User: The target is UPF0235 protein ENK50_12285, from Gammaproteobacteria.

Target sequence: MNGGGSAAWYRWEGDDLLLSLRVQPRASRDGFVAPHGDSYKIRITAPPVEGKANAHLLRFLARAFGVGRRDVTLTSGGNSRNKGVRIHAPRRLPIPVEHP

Starting minibinder: QEEYEVILPDGERVSVTYESYDANGNLTLQFTLDRDNTLYAVYYENGTYYYYAADERGRLRRIPVRVRRRQ

Folding the sequences together gives this model.
Amino acid sequence: MNGGGSAAWYRWEGDDLLLSLRVQPRASRDGFVAPHGDSYKIRITAPPVEGKANAHLLRFLARAFGVGRRDVTLTSGGNSRNKGVRIHAPRRLPIPVEHP
Amino acid sequence: QEEYEVILPDGERVSVTYESYDANGNLTLQFTLDRDNTLYAVYYENGTYYYYAADERGRLRRIPVRVRRRQ
């Protein structure tokens, strides 16, 4: 059995990139940190309050991957620091994912 | 004190703003292009450094770069 990728924190579904993220809120700046278990750790400046952190995260990801806000959706973890995200047709790869 | 820079295909040199290593120990780099503060990761495979960016049609392409130690 051949694994599709070398990391558990991402996979591709056609043109969509799915990410498993571990979110650190209240950071001094937004940014990508490093793999963390089966997730990729990301830091954001937003506080861990209601939907504000989610909105901030999705906006940051849209900018970083070069897509519009409508192309980034939260797939899981709405009130969790462990979040799933789908990015449609990213135009940049700011973290080390392999593209098929 | 040692730093790296990325040399793009047109010869432009871009200072590294972050260094990291992948699971295989290969150097990956983030760098900022001065036009729009866009971050790209630099990958290493089979003796070649490259990054991913979309072409005119929106397809992600590997763009080869050189990486060298700054003096």
């Amino acid at each position: 059995m051949n694994g599709g990728g070398s990391a558990a924190w991402y996979r591709w579904e056609g043109d969509d990139l799915l990410l498993s993220l571990r979110v650190q809120p209240r950071a001094s700046r937004d940014g990508f940190v490093a793999p963390h278990g089966d997730s990729y750790k990301i830091r954001i400046t937003a506080p861990p309050v209601e939907g504000k952190a989610n909105a901030h995260l999705l906006r940051f990801l849209a900018r970083a991957f070069g897509v519009g806000r409508r192309d980034v959706t939260l797939t899981s973890g709405g009130n969790s620091r462990n979040k799933g995200v789908r990015i449609h047709a990213p135009r940049r790869l700011p973290i080390p994912v392999e593209h098929p | 004190q040692e730093e790296y820079e990325v040399i793009l295909p047109d010869g432009e040199r871009v200072s590294v703003t972050y260094e990291s290593y992948d699971a295989n120990g290969n150097l990956t780099l983030q760098f900022t292009l001065d036009r729009d503060n866009t971050l790209y990761a630099v990958y290493y495979e089979n003796g070649t450094y490259y990054y991913y960016a979309a072409d005119e049609r929106g397809r992600l392409r590997r763009i080869p770069v050189r990486v060298r130690r700054r003096q």

All structures and binding changes here come from a model's assessment of each variant's predicted interface, not from measurement.

What does Thr38Asn + Leu39Pro do to the binder?

Advisor: The binder's Thr38 rests against target Arg92, and its Leu39 against target Pro94. The pair of mutations is predicted to stabilize the complex, so this candidate becomes the parent, the design that new mutations build on. Both contacts persist, and Asn38 adds a hydrogen bond to Arg92. That bond may explain the gain, though neither mutation is tested alone.

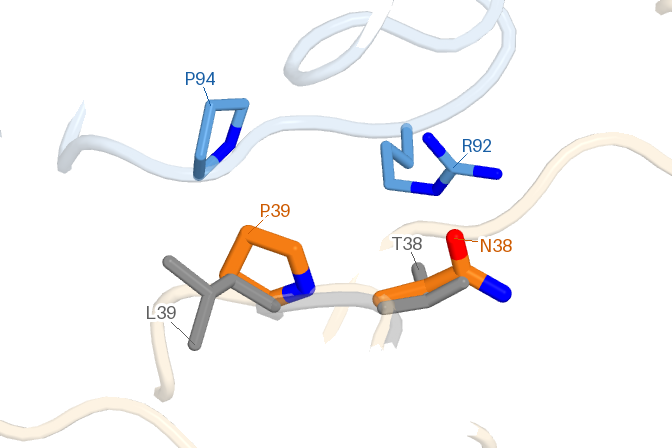
Thr38Asn + Leu39Pro beside target Arg92 and Pro94, with old side chains gray, new ones orange and target residues blue. Each close-up shows one of several predicted models, with close polar atoms joined by dashes; the discussion ignores those that don't recur across predictions.

User: What about Ala41Leu + Leu60Tyr?

Advisor: Ala41 shares a backbone hydrogen bond with target Leu93 and touches Ile95 and Pro96, while Leu60 lies against target Arg91, Leu93 and His99. This candidate is a far poorer predicted binder, with no reliable placement on the target. Both side chains grow, so crowding at either site is plausible.

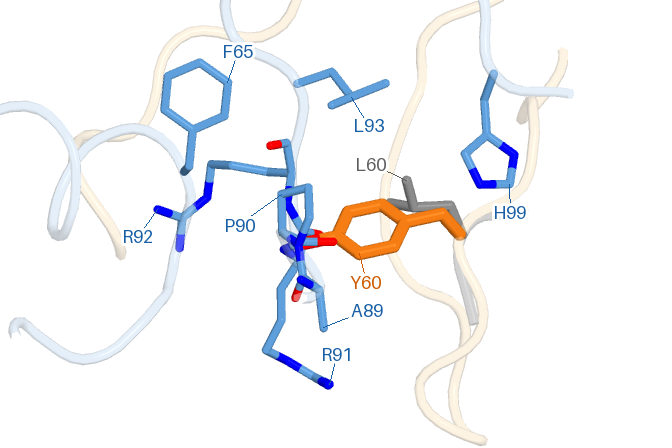
Leu60Tyr overlaid on the parent's pose, near target Arg91, Leu93 and His99.

User: And Ala41Ser by itself?

Advisor: This adds a hydroxyl to the alanine paired with target Leu93, and it is predicted to diminish binding. Ser41 touches target Pro94 and Ile95, but the backbone bond is absent in this model. A hydroxyl may be costly in such a nonpolar patch unless it finds hydrogen bond partners.

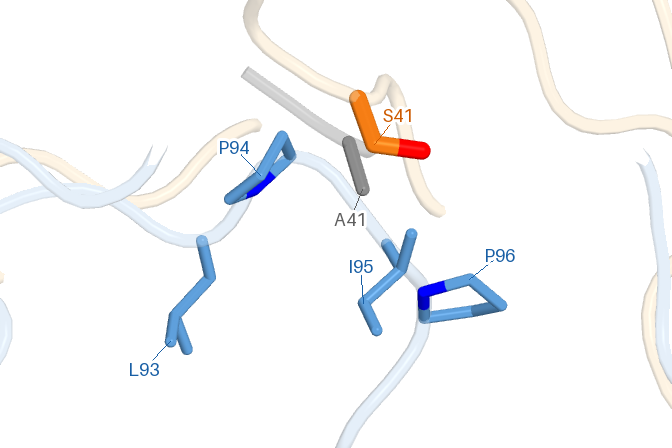
Ala41Ser alongside target Leu93 through Pro96.

User: How does Pro39Met + Leu60Lys fare?

Advisor: Pro39 contacts target Pro94, and Leu60 meets target Arg91, Leu93 and His99. The mutations are predicted to destabilize the complex greatly, and no dependable pose emerges. Lysine would bring positive charge near Arg91, which could be unfavorable, but losing the proline may also matter.

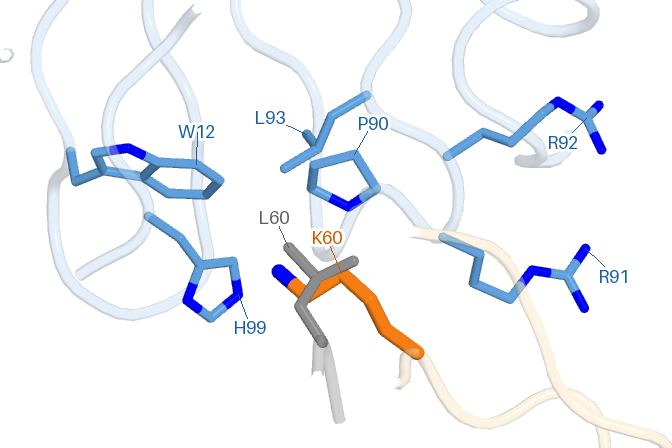
Leu60Lys among target Trp12, Arg91, Leu93 and His99.

User: What happens with Tyr40Phe + Ala54Tyr?

Advisor: The binder's Tyr40 lies along target Arg92, and Ala54 sits against target Arg91, their backbones hydrogen bonded. Predicted binding diminishes sharply, leaving the pose uncertain. A bulky ring at position 54 might push the backbones apart, although the missing hydroxyl at 40 cannot be excluded.

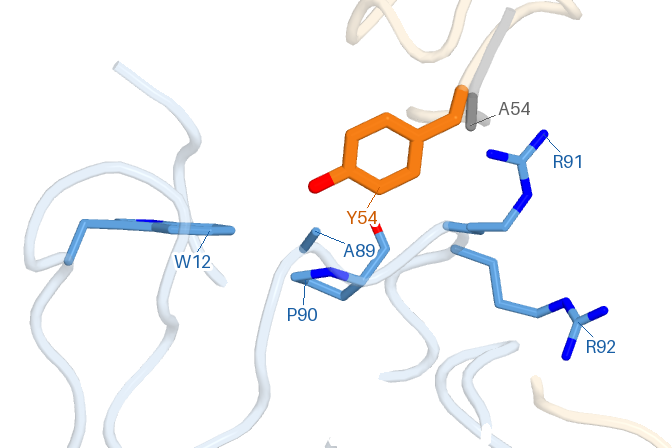
Ala54Tyr overlaid on the parent's pose, near target Trp12, Pro90 and Arg91.

User: And Leu29Asn + Ala54Asp?

Advisor: Leu29 has no consistent target contact, whereas Ala54 pairs with target Arg91. The result is a much poorer predicted binder that the model cannot place with confidence. Aspartate might seem a good partner for arginine, but both it and asparagine tend to suit strands poorly, so either mutation could weaken the binder's sheet.

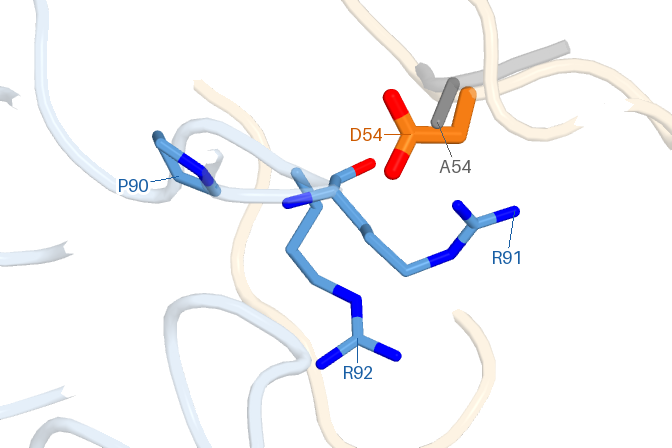
Ala54Asp on the parent's pose, beside target Pro90, Arg91 and Arg92.

User: What does Tyr43Leu do?

Advisor: In the parent, Tyr43 only grazes target Val97 and Glu98. Leucine is predicted to boost binding greatly, and this candidate becomes the parent. Leu43 settles against target Pro96 and Glu98. Elsewhere, binder Thr28 reaches target Pro96, binder Tyr50 hydrogen bonds to target Glu98, and binder Leu60 meets target Trp12. The smaller nonpolar side chain probably lets the surfaces fit more closely.

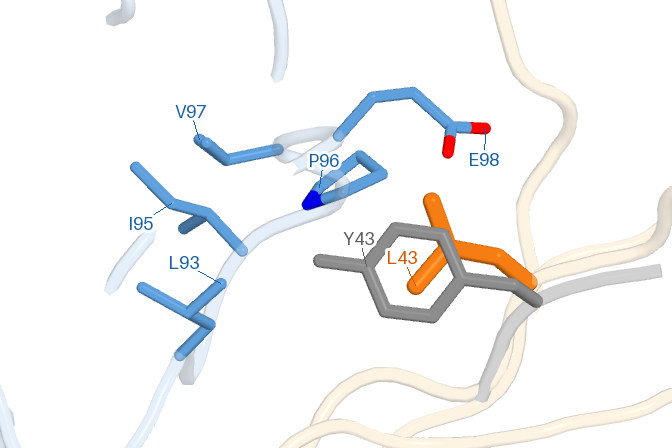
Tyr43Leu next to target Pro96, Val97 and Glu98.

User: How about Tyr50Gln?

Advisor: Tyr50 supplies that hydrogen bond to target Glu98. Replacing it is predicted to destabilize the complex severely, with no trustworthy pose. Glutamine can also donate hydrogen bonds, so the ring's reach, rigidity or packing likely matters.

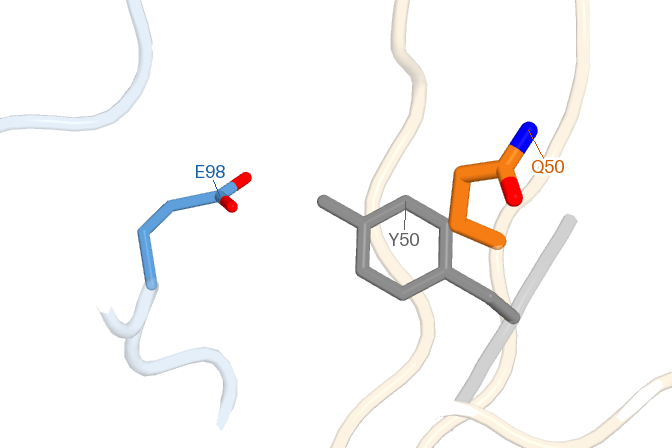
Tyr50Gln overlaid on the parent's pose, with target Glu98.

User: What comes of Tyr40Arg + Asn46Asp?

Advisor: The binder's Tyr40 leans on target Arg92, while Asn46 is in a loop without lasting target contact. This is a far poorer predicted binder, and its placement is unresolved. Repulsion between Arg40 and target Arg92 is a reasonable guess, though Asp46 may contribute.

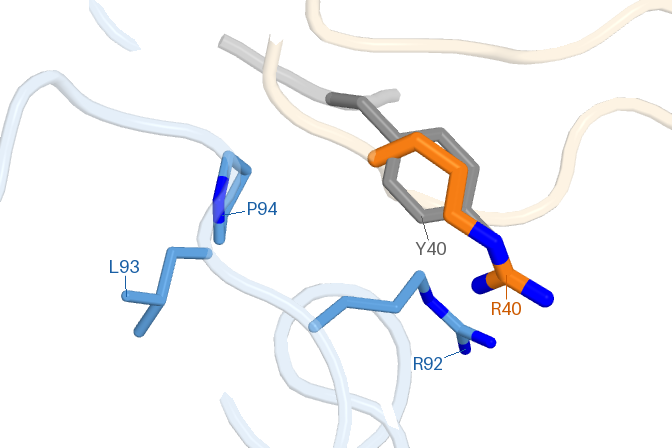
Tyr40Arg on the parent's pose, near target Arg92, Leu93 and Pro94.

User: And Tyr18Gln + Glu45Arg?

Advisor: Tyr18 hydrogen bonds to the backbone of target Val33, and Glu45 sits near target Glu98, another negative charge. Together the mutations are predicted to stabilize the complex, and both pass into the parent. Gln18 preserves the bond to Val33, while Arg45 forms a salt bridge with Glu98. Turning repulsion into attraction is a likely benefit, but the two effects are not separated.

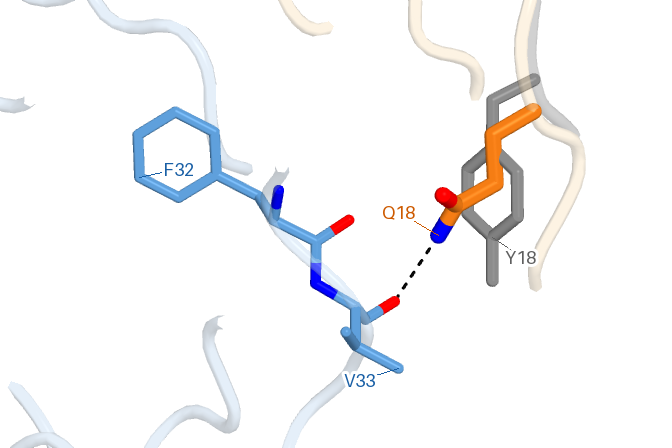
Tyr18Gln beside target Phe32 and Val33.

User: What about Val65Ala?

Advisor: Val65 lies in a binder loop and makes no regular contact with the target. Alanine is predicted to diminish binding greatly, and no convincing pose remains. The contacts do not explain this; valine may support the binder's own fold.

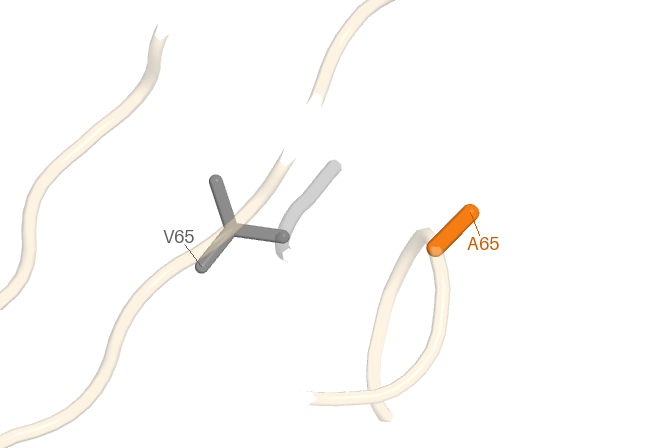
Val65Ala on the parent's pose, with no target residue close enough to draw.

User: And Thr32Val?

Advisor: Thr32, on a binder strand, also lacks a regular target contact. This candidate is a better predicted binder and takes over as the parent. Val32 makes no steady contact either, so any explanation is indirect, perhaps better packing within the binder's sheet.

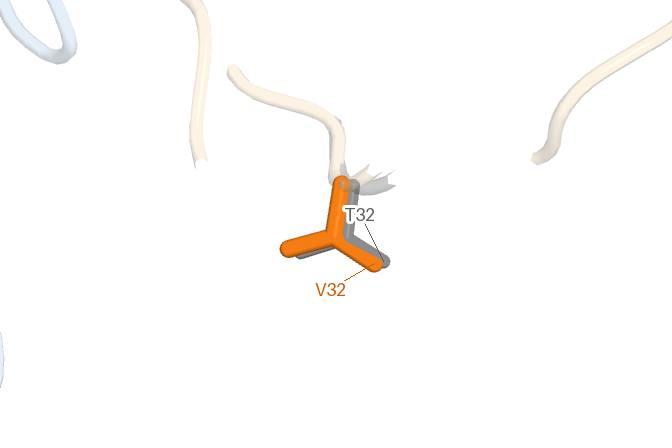
Thr32Val, with no target residue near enough to show.

User: What is the effect of Asp36Glu?

Advisor: Asp36 occupies a binder loop with no persistent target partner. Lengthening it is predicted to destabilize the complex. Glu36 gains a hydrogen bond through its backbone to target Arg63, so the contacts do not account for the loss. The loop may simply prefer aspartate.

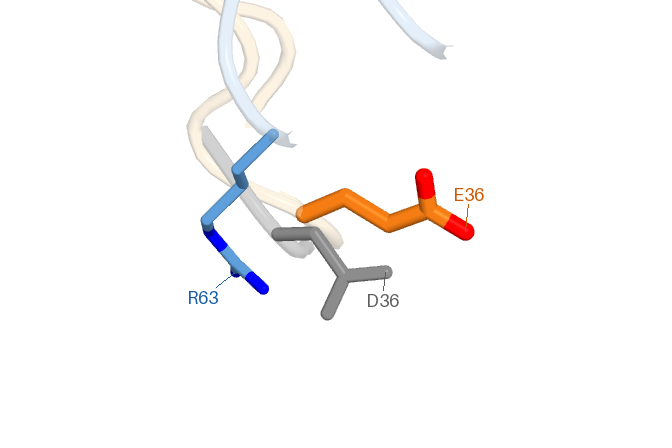
Asp36Glu near target Arg63.

User: How does Tyr40Arg + Leu60Phe compare?

Advisor: The binder's Tyr40 contacts target Arg92, and Leu60 now nestles among target Trp12, Pro90, Arg91, Leu93 and His99. Predicted binding is greatly diminished. Arg40 still touches Arg92 but brings like charges together, and Phe60 loses Trp12 while picking up Arg92. Binder Asn38 and Ala54 lose their hydrogen bonds to the target, and binder Pro39 leaves target Ala64. Repulsion, added bulk or both may shift this side of the interface.

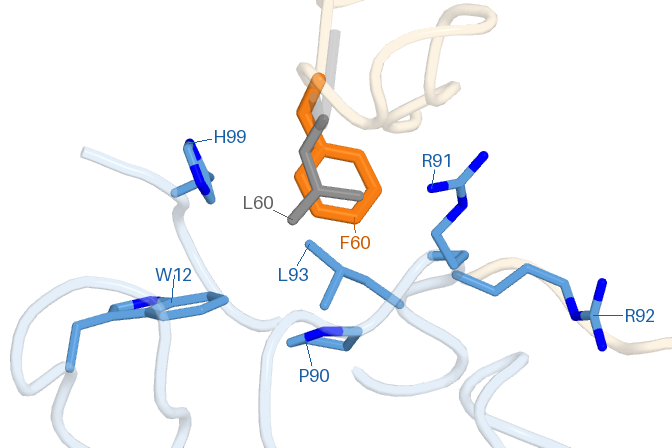
Leu60Phe among target Trp12, Pro90 through Leu93, and His99.

User: What about Gln30Leu + Ala41Ser?

Advisor: Gln30 hydrogen bonds to the backbone of target Pro94, while Ala41 pairs with target Leu93 and touches Pro94 through Pro96. Predicted binding is essentially unchanged, and the parent stays. Ser41 keeps the backbone pairing and adds hydrogen bonds to the backbones of Leu93 and Ile95, and binder Leu29 and Phe31 reach target Pro96. However, Leu30 has no steady partner, binder Gln18 loses target Val33, and binder Thr28 loses target Pro96. Gains and losses appear to cancel.

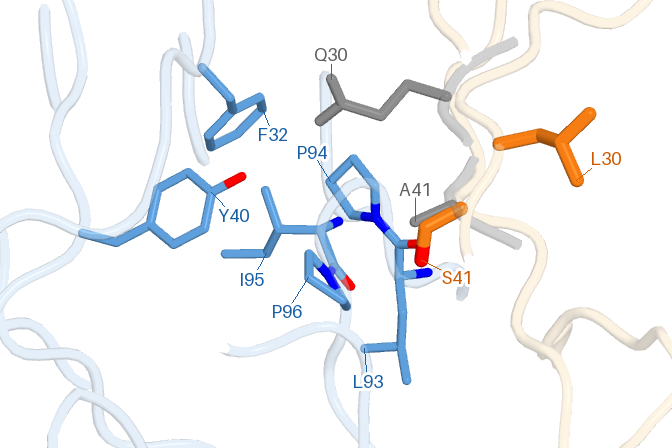
Gln30Leu + Ala41Ser with the target's Phe32, Tyr40 and Leu93 through Pro96.

User: And Glu3Arg + Ala53Glu?

Advisor: Glu3 has no stable target contact, and Ala53 just brushes target Arg91. The candidate is a poorer predicted binder. Arg3 finds no partner, and Glu53 only skims Arg91, without a salt bridge. Binder Asn38 loses its bond to target Arg92, while binder Pro39 and Leu60 part from target Ala64 and Pro90, respectively. Either mutation may alter how the binder sits.

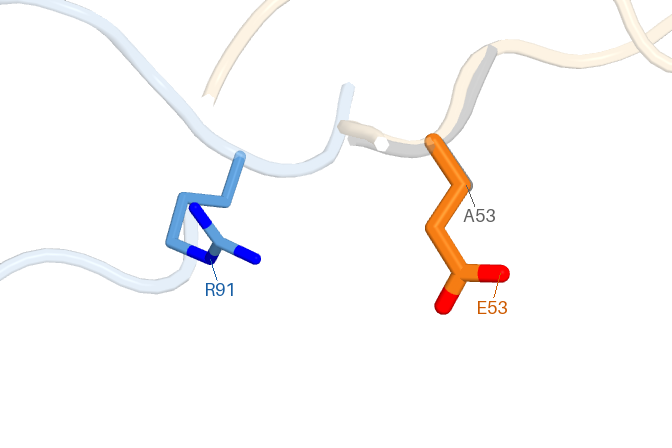
Ala53Glu beside target Arg91.

User: What does Tyr44Ala + Ala53Glu give?

Advisor: Tyr44 makes no sustained target contact, and Ala53 lies at the fringe of target Arg91. The pair is predicted to destabilize the complex greatly, with no reliable pose. Ala53Glu appears in both this candidate and the previous one, so it may be a liability, and removing the tyrosine ring could also undermine the binder's fold.

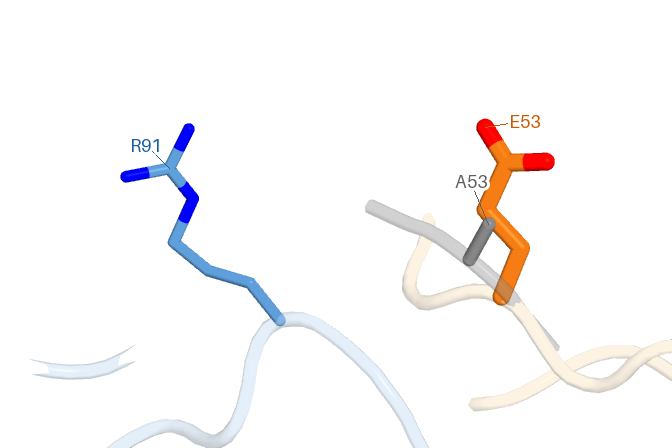
Ala53Glu with target Arg91 nearby.

User: How about Asp10Ser + Ala41Ser?

Advisor: Asp10 is a loop residue without a steady target partner, and Ala41 lies along target Leu93 through Pro96. These mutations are predicted to diminish binding. Ser10 gains nothing, Ser41 retains alanine's contacts without adding hydrogen bonds, and binder Asn38 loses its bond to target Arg92. An unsatisfied hydroxyl may again be the cost, although Asp10Ser could share responsibility.

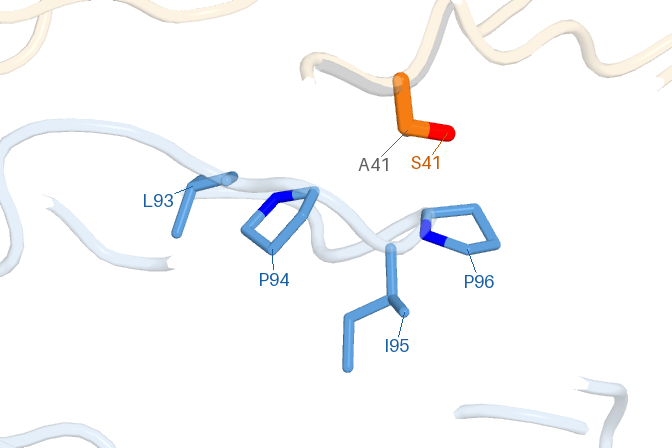
Ala41Ser against target Leu93, Pro94, Ile95 and Pro96.

User: Which design is best overall?

Advisor: It is the parent carrying Tyr18Gln + Thr32Val + Thr38Asn + Leu39Pro + Tyr43Leu + Glu45Arg, a far better predicted binder than the starting design, with a confidently modelled interface.

Its sequence: QEEYEVILPDGERVSVTQESYDANGNLTLQFVLDRDNNPYAVLYRNGTYYYYAADERGRLRRIPVRVRRRQ

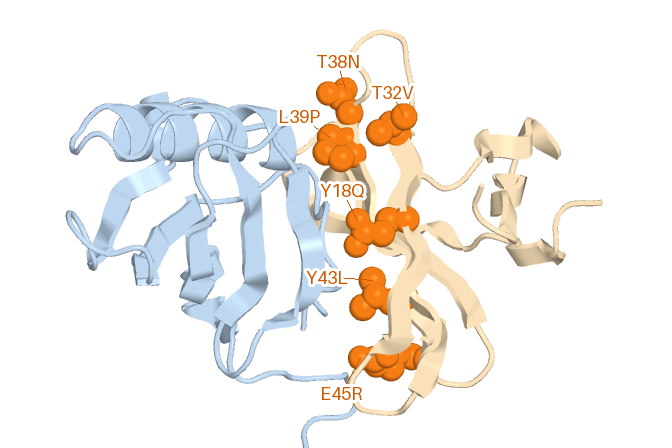
The whole final complex, with the target pale blue, the binder pale orange and side chains that differ from the start as orange spheres.

User: What does this target want from a binder?

Advisor: The predictions favor strands lying along the target loop from Pro90 to His99, with binder Ala41 and Ala54 bonding to the backbones of target Leu93 and Arg91. Alanine is the best residue seen at both positions, and serine at 41 at most breaks even, in combination. Moderately sized nonpolar residues supply packing: binder Leu43 on target Pro96, binder Pro39 on target Ala64 and Pro94, and binder Leu60 in the pocket around target Trp12 and Leu93.

Around that core, the predictions favor complementary polar groups. Target Glu98 takes salt bridges from binder Arg45 and Arg62 and hydrogen bonds from binder Tyr50 and Tyr52. Target Arg92 suits neutral partners, binder Asn38 and Tyr40, while binder Gln18 and Gln30 bond to the target's backbone.

They disfavor bulk at binder positions 41 and 54, tyrosine at 43, aromatics or lysine at 60, arginine at 40 and acidic residues at 53 or 54, although most of that evidence comes from paired mutations. They also favor keeping binder Tyr50 and the valines at 32 and 65, even though neither valine steadily touches the target.